Engineer: The target is a thioredoxin domain-containing protein from Cellvibrionales.

Target sequence: MRKLSTYPMKTFVAFLLCALFSVGVQSDPTTKQDAIAAPEFSLPAIANAEGVISLANYKGSVTYLDFWASWCGPCRLSLPALDEIYQELAPMGLKVMAVSVDVVEEDAWDFLARYPVTYPVTIDTEGNVPKAYAVNGMPSGYLIDREGRVRAVHVGFKRGDEDALRAEILQLLEE

Starting minibinder: QSEREILNSLMIRAEELALEEGDDDEGAYTFEKMIERMKKLEDEFTPEERKAYEKFVEEYKKNLNQ

This is the structural model for those sequences.
């Protein structure tokens, strides 16, 4: 099983390699017992919300946290796909929050003008939050359960990935 | 202006070049891909861009050994 936790980059890479080469690790790293708390943060909103948004305010909801950037080619595919999932599953309680890692807000705004989304988008021009999540590629998504624990990590995006993501979200929504 | 701003702007230019060349946008936009795409612009680097780029590459290599 490919469930993951929020760890430093080295831990995350080692975890992925184990999942790719073998199911020799018998525990499911994305179960409640193996999941760890998503690092907390507060960031200014740049779209679809106002003021400062804190991850802590999302406890109680299944949350998908997406890290993206204006220089991220695959984000042209993933942002629209994630927005479609959000619109479909928000009535069932799904929350989505995105964090731009752009250093200049205008670069993030220009991208969103071309690839608009309806979920809240924040920005971390200082780069502290992606570092806390050990983000080492874009897009990076973190599926977070109602108790604030990371149950899955998605790095990169290919057409068709949205089907598996939708299914994972539905599974957590049914818990 | 800052090294992070210079690097970010360079990454945007490199991504625009990749689109012009028809590069595939699927998968992960990793640090290795960032380095490769920015390197295609190296003949055009300003001294500030070269400094920011080289520092980024050095930090990436350092982190691989940890």
């Amino acid at each position: 099983m490919r469930k993951l936790s929020t760890y430093p980059m080295k831990t995350f890479v080692a975890f992925l390699l184990c999942a790719l080469f073998s199911v020799g690790v018998q525990s499911d790293p994305t179960t409640k017992q193996d999941a760890i708390a998503a690092p907390e943060f507060s960031l200014p909103a740049i779209a679809n919300a106002e003021g400062v948004i804190s991850l802590a305010n999302y406890k109680g909801s299944v949350t998908y946290l997406d890290f993206w950037a204006s220089w991220c080619g695959p984000c042209r595919l993933s942002l629209p796909a994630l927005d479609e999932i959000y619109q479909e599953l928000a009535p069932m309680g799904l929350k989505v929050m995105a964090v731009s890692v752009d250093v200049v807000e205008e670069d993030a705004w220009d991208f969103l003008a071309r690839y608009p989304v309806t979920y809240p988008v924040t920005i971390d021009t200082e780069g502290n939050v992606p570092k806390a999540y050990a983000v080492n590629g874009m897009p990076s998504g973190y599926l977070i359960d109602r108790e604030g624990r990371v149950r899955a990590v998605h790095v990169g995006f290919k057409r068709g990935d949205e089907d598996a993501l939708r299914a994972e979200i539905l599974q957590l929504l049914e818990e | 202006q800052s090294e992070r701003e210079i690097l970010n702007s360079l990454m945007i230019r490199a991504e625009e070049l990749a689109l012009e060349e028809g590069d595939d946008d699927e998968g992960a936009y990793t640090f290795e891909k960032m380095i490769e795409r920015m390197k295609k612009l190296e003949d055009e680097f300003t001294p500030e861009e070269r400094k920011a780029y080289e520092k980024f590459v050095e930090e990436y290599k350092k982190n691989l050994n940890q």

Analyst: Every structure and outcome here is a model's prediction, not an experimental measurement.

Engineer: Say we put N63D into the binder. Predicted gain, loss, or no real change in binding?

Analyst: No real change. Neither Asn63 nor its replacement, in the binder's third helix, touches the target steadily. The binder's Glu26 loses a hydrogen bond to the target's Arg159 backbone, at no apparent cost. The starting design remains the running best.

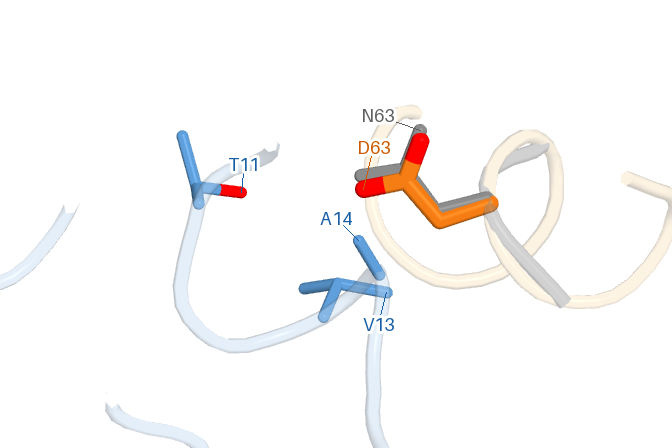
N63D near the target's Thr11, Val13 and Ala14, with the old binder laid onto the new pose (old side chain gray, new orange, target residues blue). Only one of the repeated predictions is pictured each time, with dashes for its possible hydrogen bonds; a bond that most other predictions lack is treated as absent in the text.

Engineer: After T30Y, is the binder expected to bind more or less avidly?

Analyst: Less avidly. The binder's loop residue Thr30 only grazes the target's Asn136 and Gly137, while tyrosine rests against Val155. Its neighbours gain contacts, but the binder's Glu26 loses both its hydrogen bond and its salt bridge to the target's Arg159, which may outweigh them.

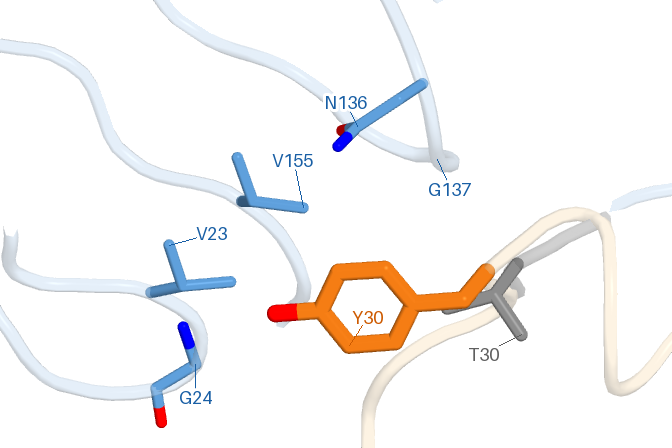
T30Y with the target's Asn136, Gly137 and Val155.

Engineer: Suppose D25E were introduced. What would happen to predicted binding?

Analyst: Probably little change. In the binder's loop, Asp25 lies against the target's Gly73 and forms a salt bridge with Arg76. The longer glutamate merely brushes that patch, so the contacts don't explain the tie. Asp25 stays.

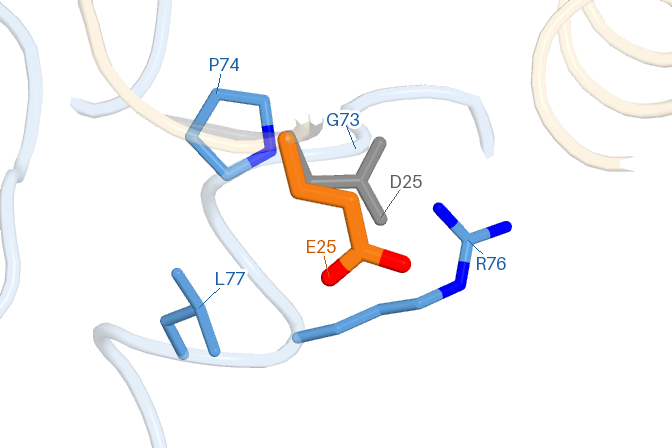
D25E with the target's Gly73, Pro74, Arg76 and Leu77.

Engineer: Would N8R bind any differently from the running best?

Analyst: Yes, far more weakly, by prediction. Asn8, in the binder's first helix, hydrogen-bonds to the target's Trp71 and Asp107 and sits against Val103. With arginine, no reliable placement emerges. Its charge might suit Asp107, but it may be too long for this site.

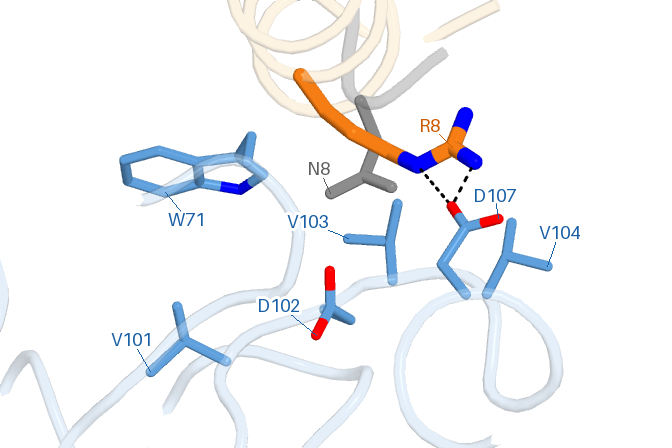
N8R with the target's Trp71, Val103 and Asp107.

Engineer: Would N8Y be preferred over the running best for engaging the target?

Analyst: No, the running best is predicted to bind better. The variant's position is again uncertain. A rigid ring probably cannot reproduce the hydrogen bonds that the binder's Asn8 makes with its amide.

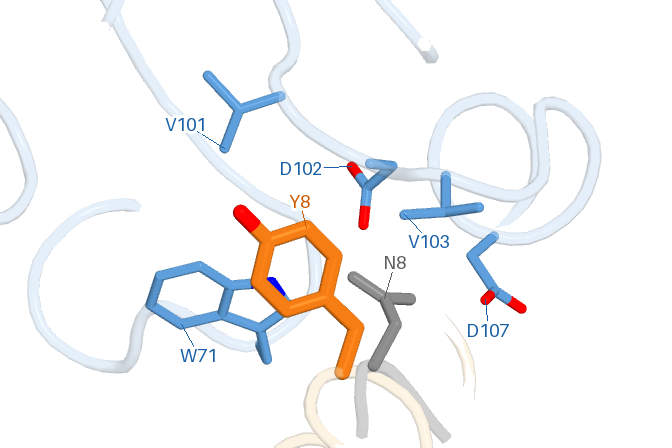
N8Y with the target's Trp71, Val103 and Asp107.

Engineer: Say we engineered in G27I. Gain, loss, or no real change?

Analyst: A large predicted loss. The binder's loop residue Gly27 hydrogen-bonds to the target's Phe157, backbone to backbone. The isoleucine variant cannot be placed with confidence. Glycine may allow a close approach or a bend that a larger residue obstructs.

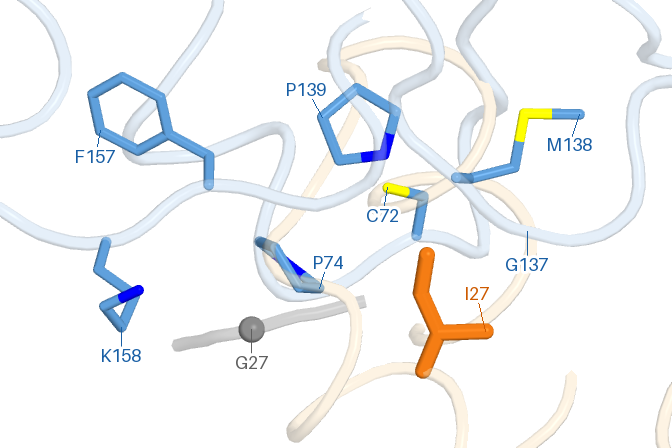
G27I, laid onto the earlier design's pose, near the target's Pro74, Met138 and Phe157.

Engineer: After Q66D, does the binder bind more or less avidly?

Analyst: Apparently neither; predicted binding looks unchanged. Gln66 is the binder's last residue, and neither it nor aspartate has a lasting contact with the target. Gln66 stays.

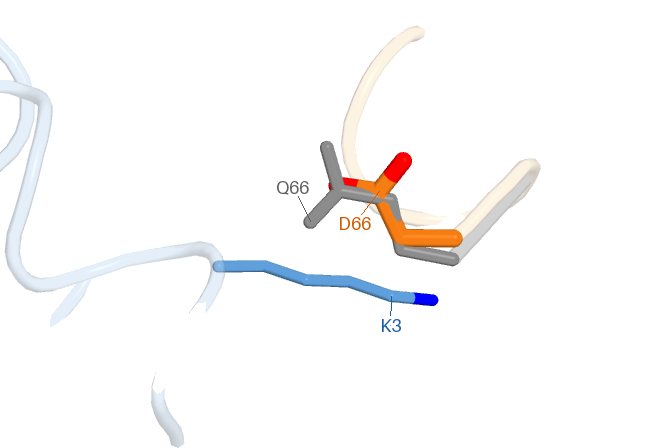
Q66D near the target's Lys3, with the old binder laid onto the new pose.

Engineer: Suppose it were Q66E instead. What would happen?

Analyst: Probably little change in modelled binding. Glutamate finds no steady partner on the target either, so a negative charge at this end seems immaterial. The running best is unchanged.

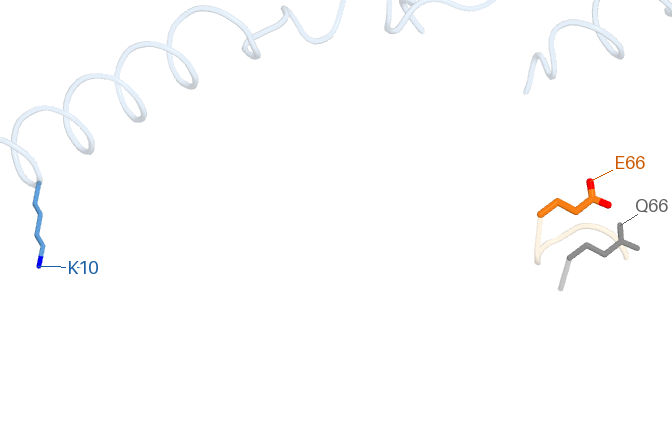
Q66E near the target's Lys10.

Engineer: Would I12M leave the binder binding any differently?

Analyst: Yes, more weakly in the prediction. Ile12, in the binder's first helix, rests on the target's Trp71 and Asp107, whereas methionine keeps only Trp71. The branched side chain may fill this space better. The binder's Glu26 also loses its hydrogen bond to the target's Arg159, though that happened harmlessly with N63D.

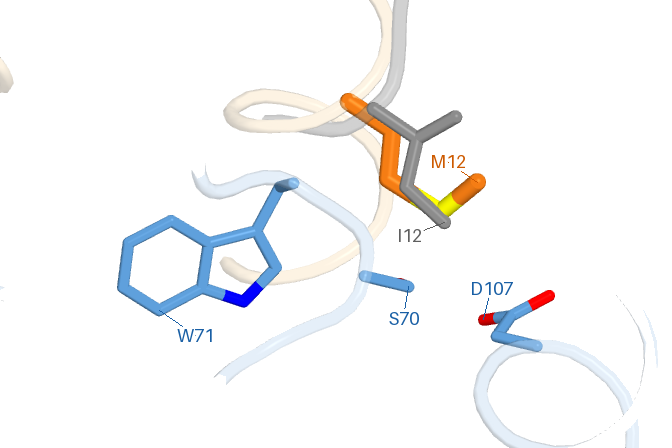
I12M with the target's Ser70, Trp71 and Asp107.

Engineer: Would N8Q be preferred over the running best?

Analyst: Yes, it is predicted to bind better, and becomes the running best. The binder's Gln8 keeps the hydrogen bond to the target's Asp107, adds others to Asp102 and the Val103 backbone, and lies against Trp71 instead of bonding to it. One extra methylene seems to carry the amide to new partners without the bulk of arginine or tyrosine.

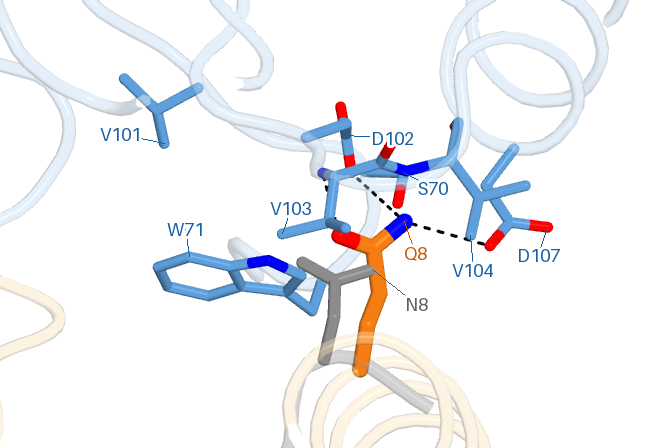
N8Q with the target's Trp71, Asp102, Val103 and Asp107.

Engineer: Say we add T30G to that design. Gain, loss, or no real change?

Analyst: A large predicted loss. Glycine only skims the target's Trp71 and Gly137, and the binder docks differently. Since the binder's Thr30 made little contact, its role may be to shape the loop, which glycine could loosen and tyrosine distort.

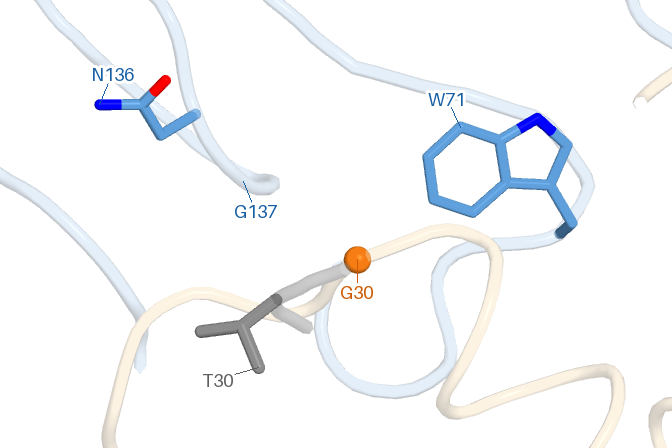
T30G with the target's Trp71, Asn136 and Gly137.

Engineer: After E26D, does the binder bind more or less avidly?

Analyst: Far less avidly, the model suggests. The binder's loop residue Glu26 lies along the target's Lys158 and holds Arg159 by a salt bridge and a backbone hydrogen bond. Aspartate keeps the charge but none of these contacts, presumably for lack of reach. The binder shifts, and despite new contacts elsewhere, its first helix loses contacts with the target's Val103, Val104 and Thr125.

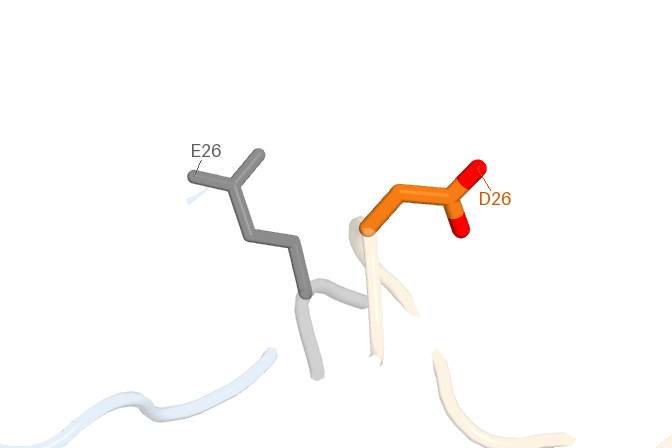
E26D, with the old binder laid onto the new pose and no target residue close enough to draw.

Engineer: Suppose G27F were introduced. What would happen to binding?

Analyst: It is expected to weaken greatly. Phenylalanine hardly reaches the target's Phe157 and Lys158, and glycine's backbone hydrogen bond disappears. The binder's Asp24, Asp25 and Glu26 each lose a contact too, despite gains elsewhere. As with isoleucine, this loop position seems to lack room for a bulky side chain.

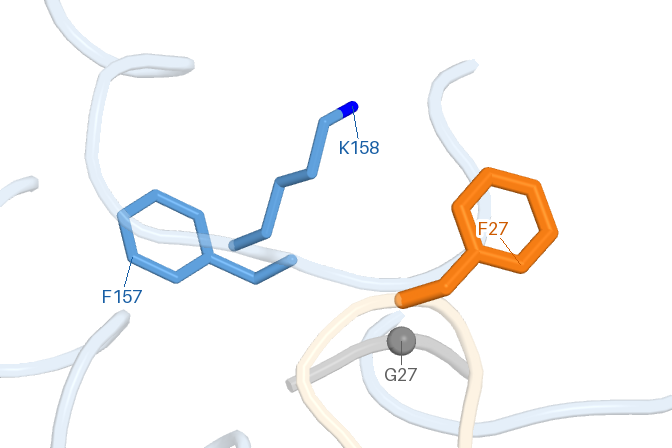
G27F with the target's Phe157 and Lys158.

Engineer: Would E5H bind any differently from the running best?

Analyst: Yes, more strongly by prediction, so it joins N8Q in the running best. In the binder's first helix, Glu5 touches the target's Val104, while histidine covers Val103 as well. The binder's Gln8 now hydrogen-bonds to the target's Trp71 and touches Val104, and the binder's Arg4 meets the target's Glu126. A largely neutral ring plausibly suits two valines amid acidic residues better than a carboxylate does.

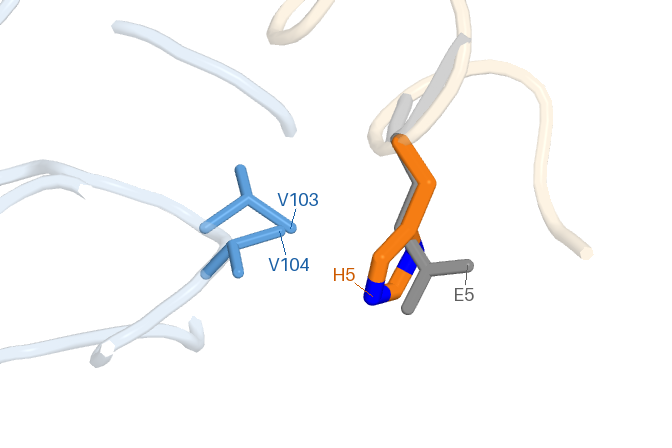
E5H with the target's Val103 and Val104, the old binder laid onto the new pose.

Engineer: Would A28V be preferred over the running best?

Analyst: No, the running best has the stronger predicted binding. The binder's loop residue Ala28 sits on the target's Val155, and valine adds Gly137 and Gly156. But the binder shifts, and its Arg4 and Gln8 lose the contacts gained with E5H. Extra bulk here may lever the first helix out of place.

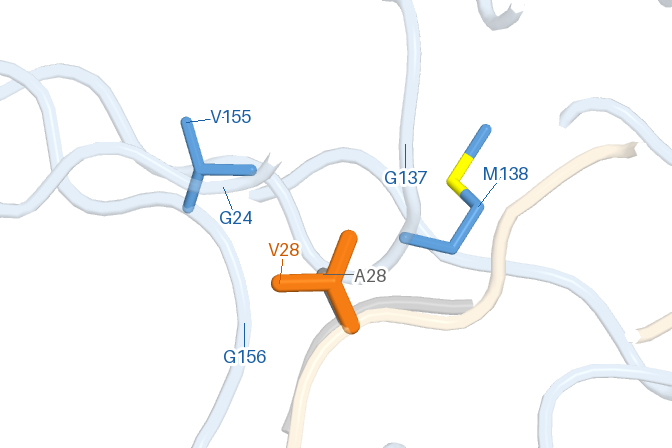
A28V with the target's Gly137, Val155 and Gly156.

Engineer: Say we engineered in M11Y. Gain, loss, or no real change?

Analyst: A large predicted loss. Met11, in the binder's first helix, leans on the target's Trp71, and the tyrosine variant yields no trustworthy arrangement. Flexible methionine may fit around the tryptophan where a stiff ring cannot.

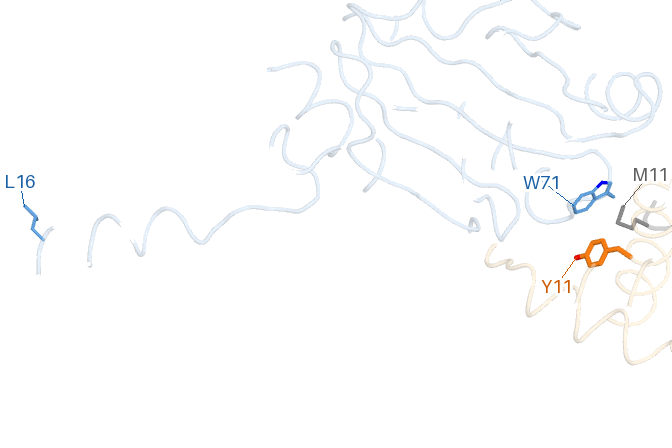
M11Y with the target's Leu16 and Trp71.

Engineer: Which design comes out best overall?

Analyst: The one carrying E5H+N8Q. It is predicted to bind far better than the starting design, with a confidently modelled interface.

Final sequence: QSERHILQSLMIRAEELALEEGDDDEGAYTFEKMIERMKKLEDEFTPEERKAYEKFVEEYKKNLNQ

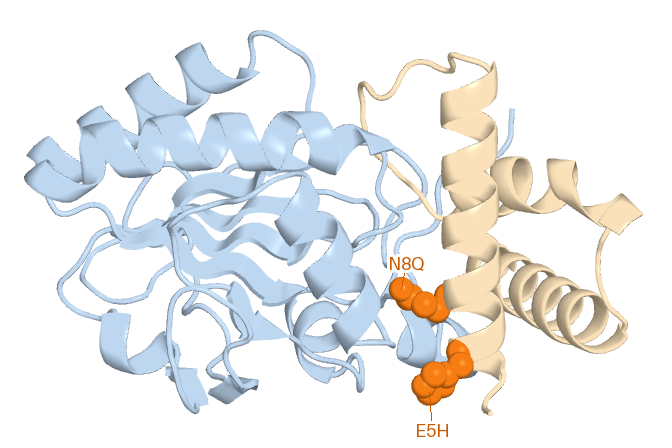
The whole final complex, with the target pale blue, the binder pale orange and the side chains that differ from the start as orange spheres.

Engineer: What does this target want from a binder?

Analyst: The predictions favor surrounding the target's Trp71 with the binder's Met11, Ile12, Tyr29 and Met34, keeping a flexible side chain at 11 and a branched one at 12. Beside them, they favor the binder's Gln8, whose amide reaches the target's Trp71, Asp102 and Asp107, and the binder's His5 over the target's Val103 and Val104.

In the binder's loop, they favor Glu26 to reach the target's Arg159, Gly27 to pair with the target's Phe157 backbone, a small Ala28, and Thr30. The binder's Tyr29 also pairs with the target's Met138 backbone, while the binder's Glu15 and Asp25 meet the charge of the target's Arg76, though glutamate is tolerated at 25.

Acidic replacements at binder positions 63 and 66 make no predicted difference. The predictions argue against arginine or tyrosine at 8, tyrosine at 11, methionine at 12, a shorter acid at 26, added bulk at 27 or 28, and glycine or tyrosine at 30.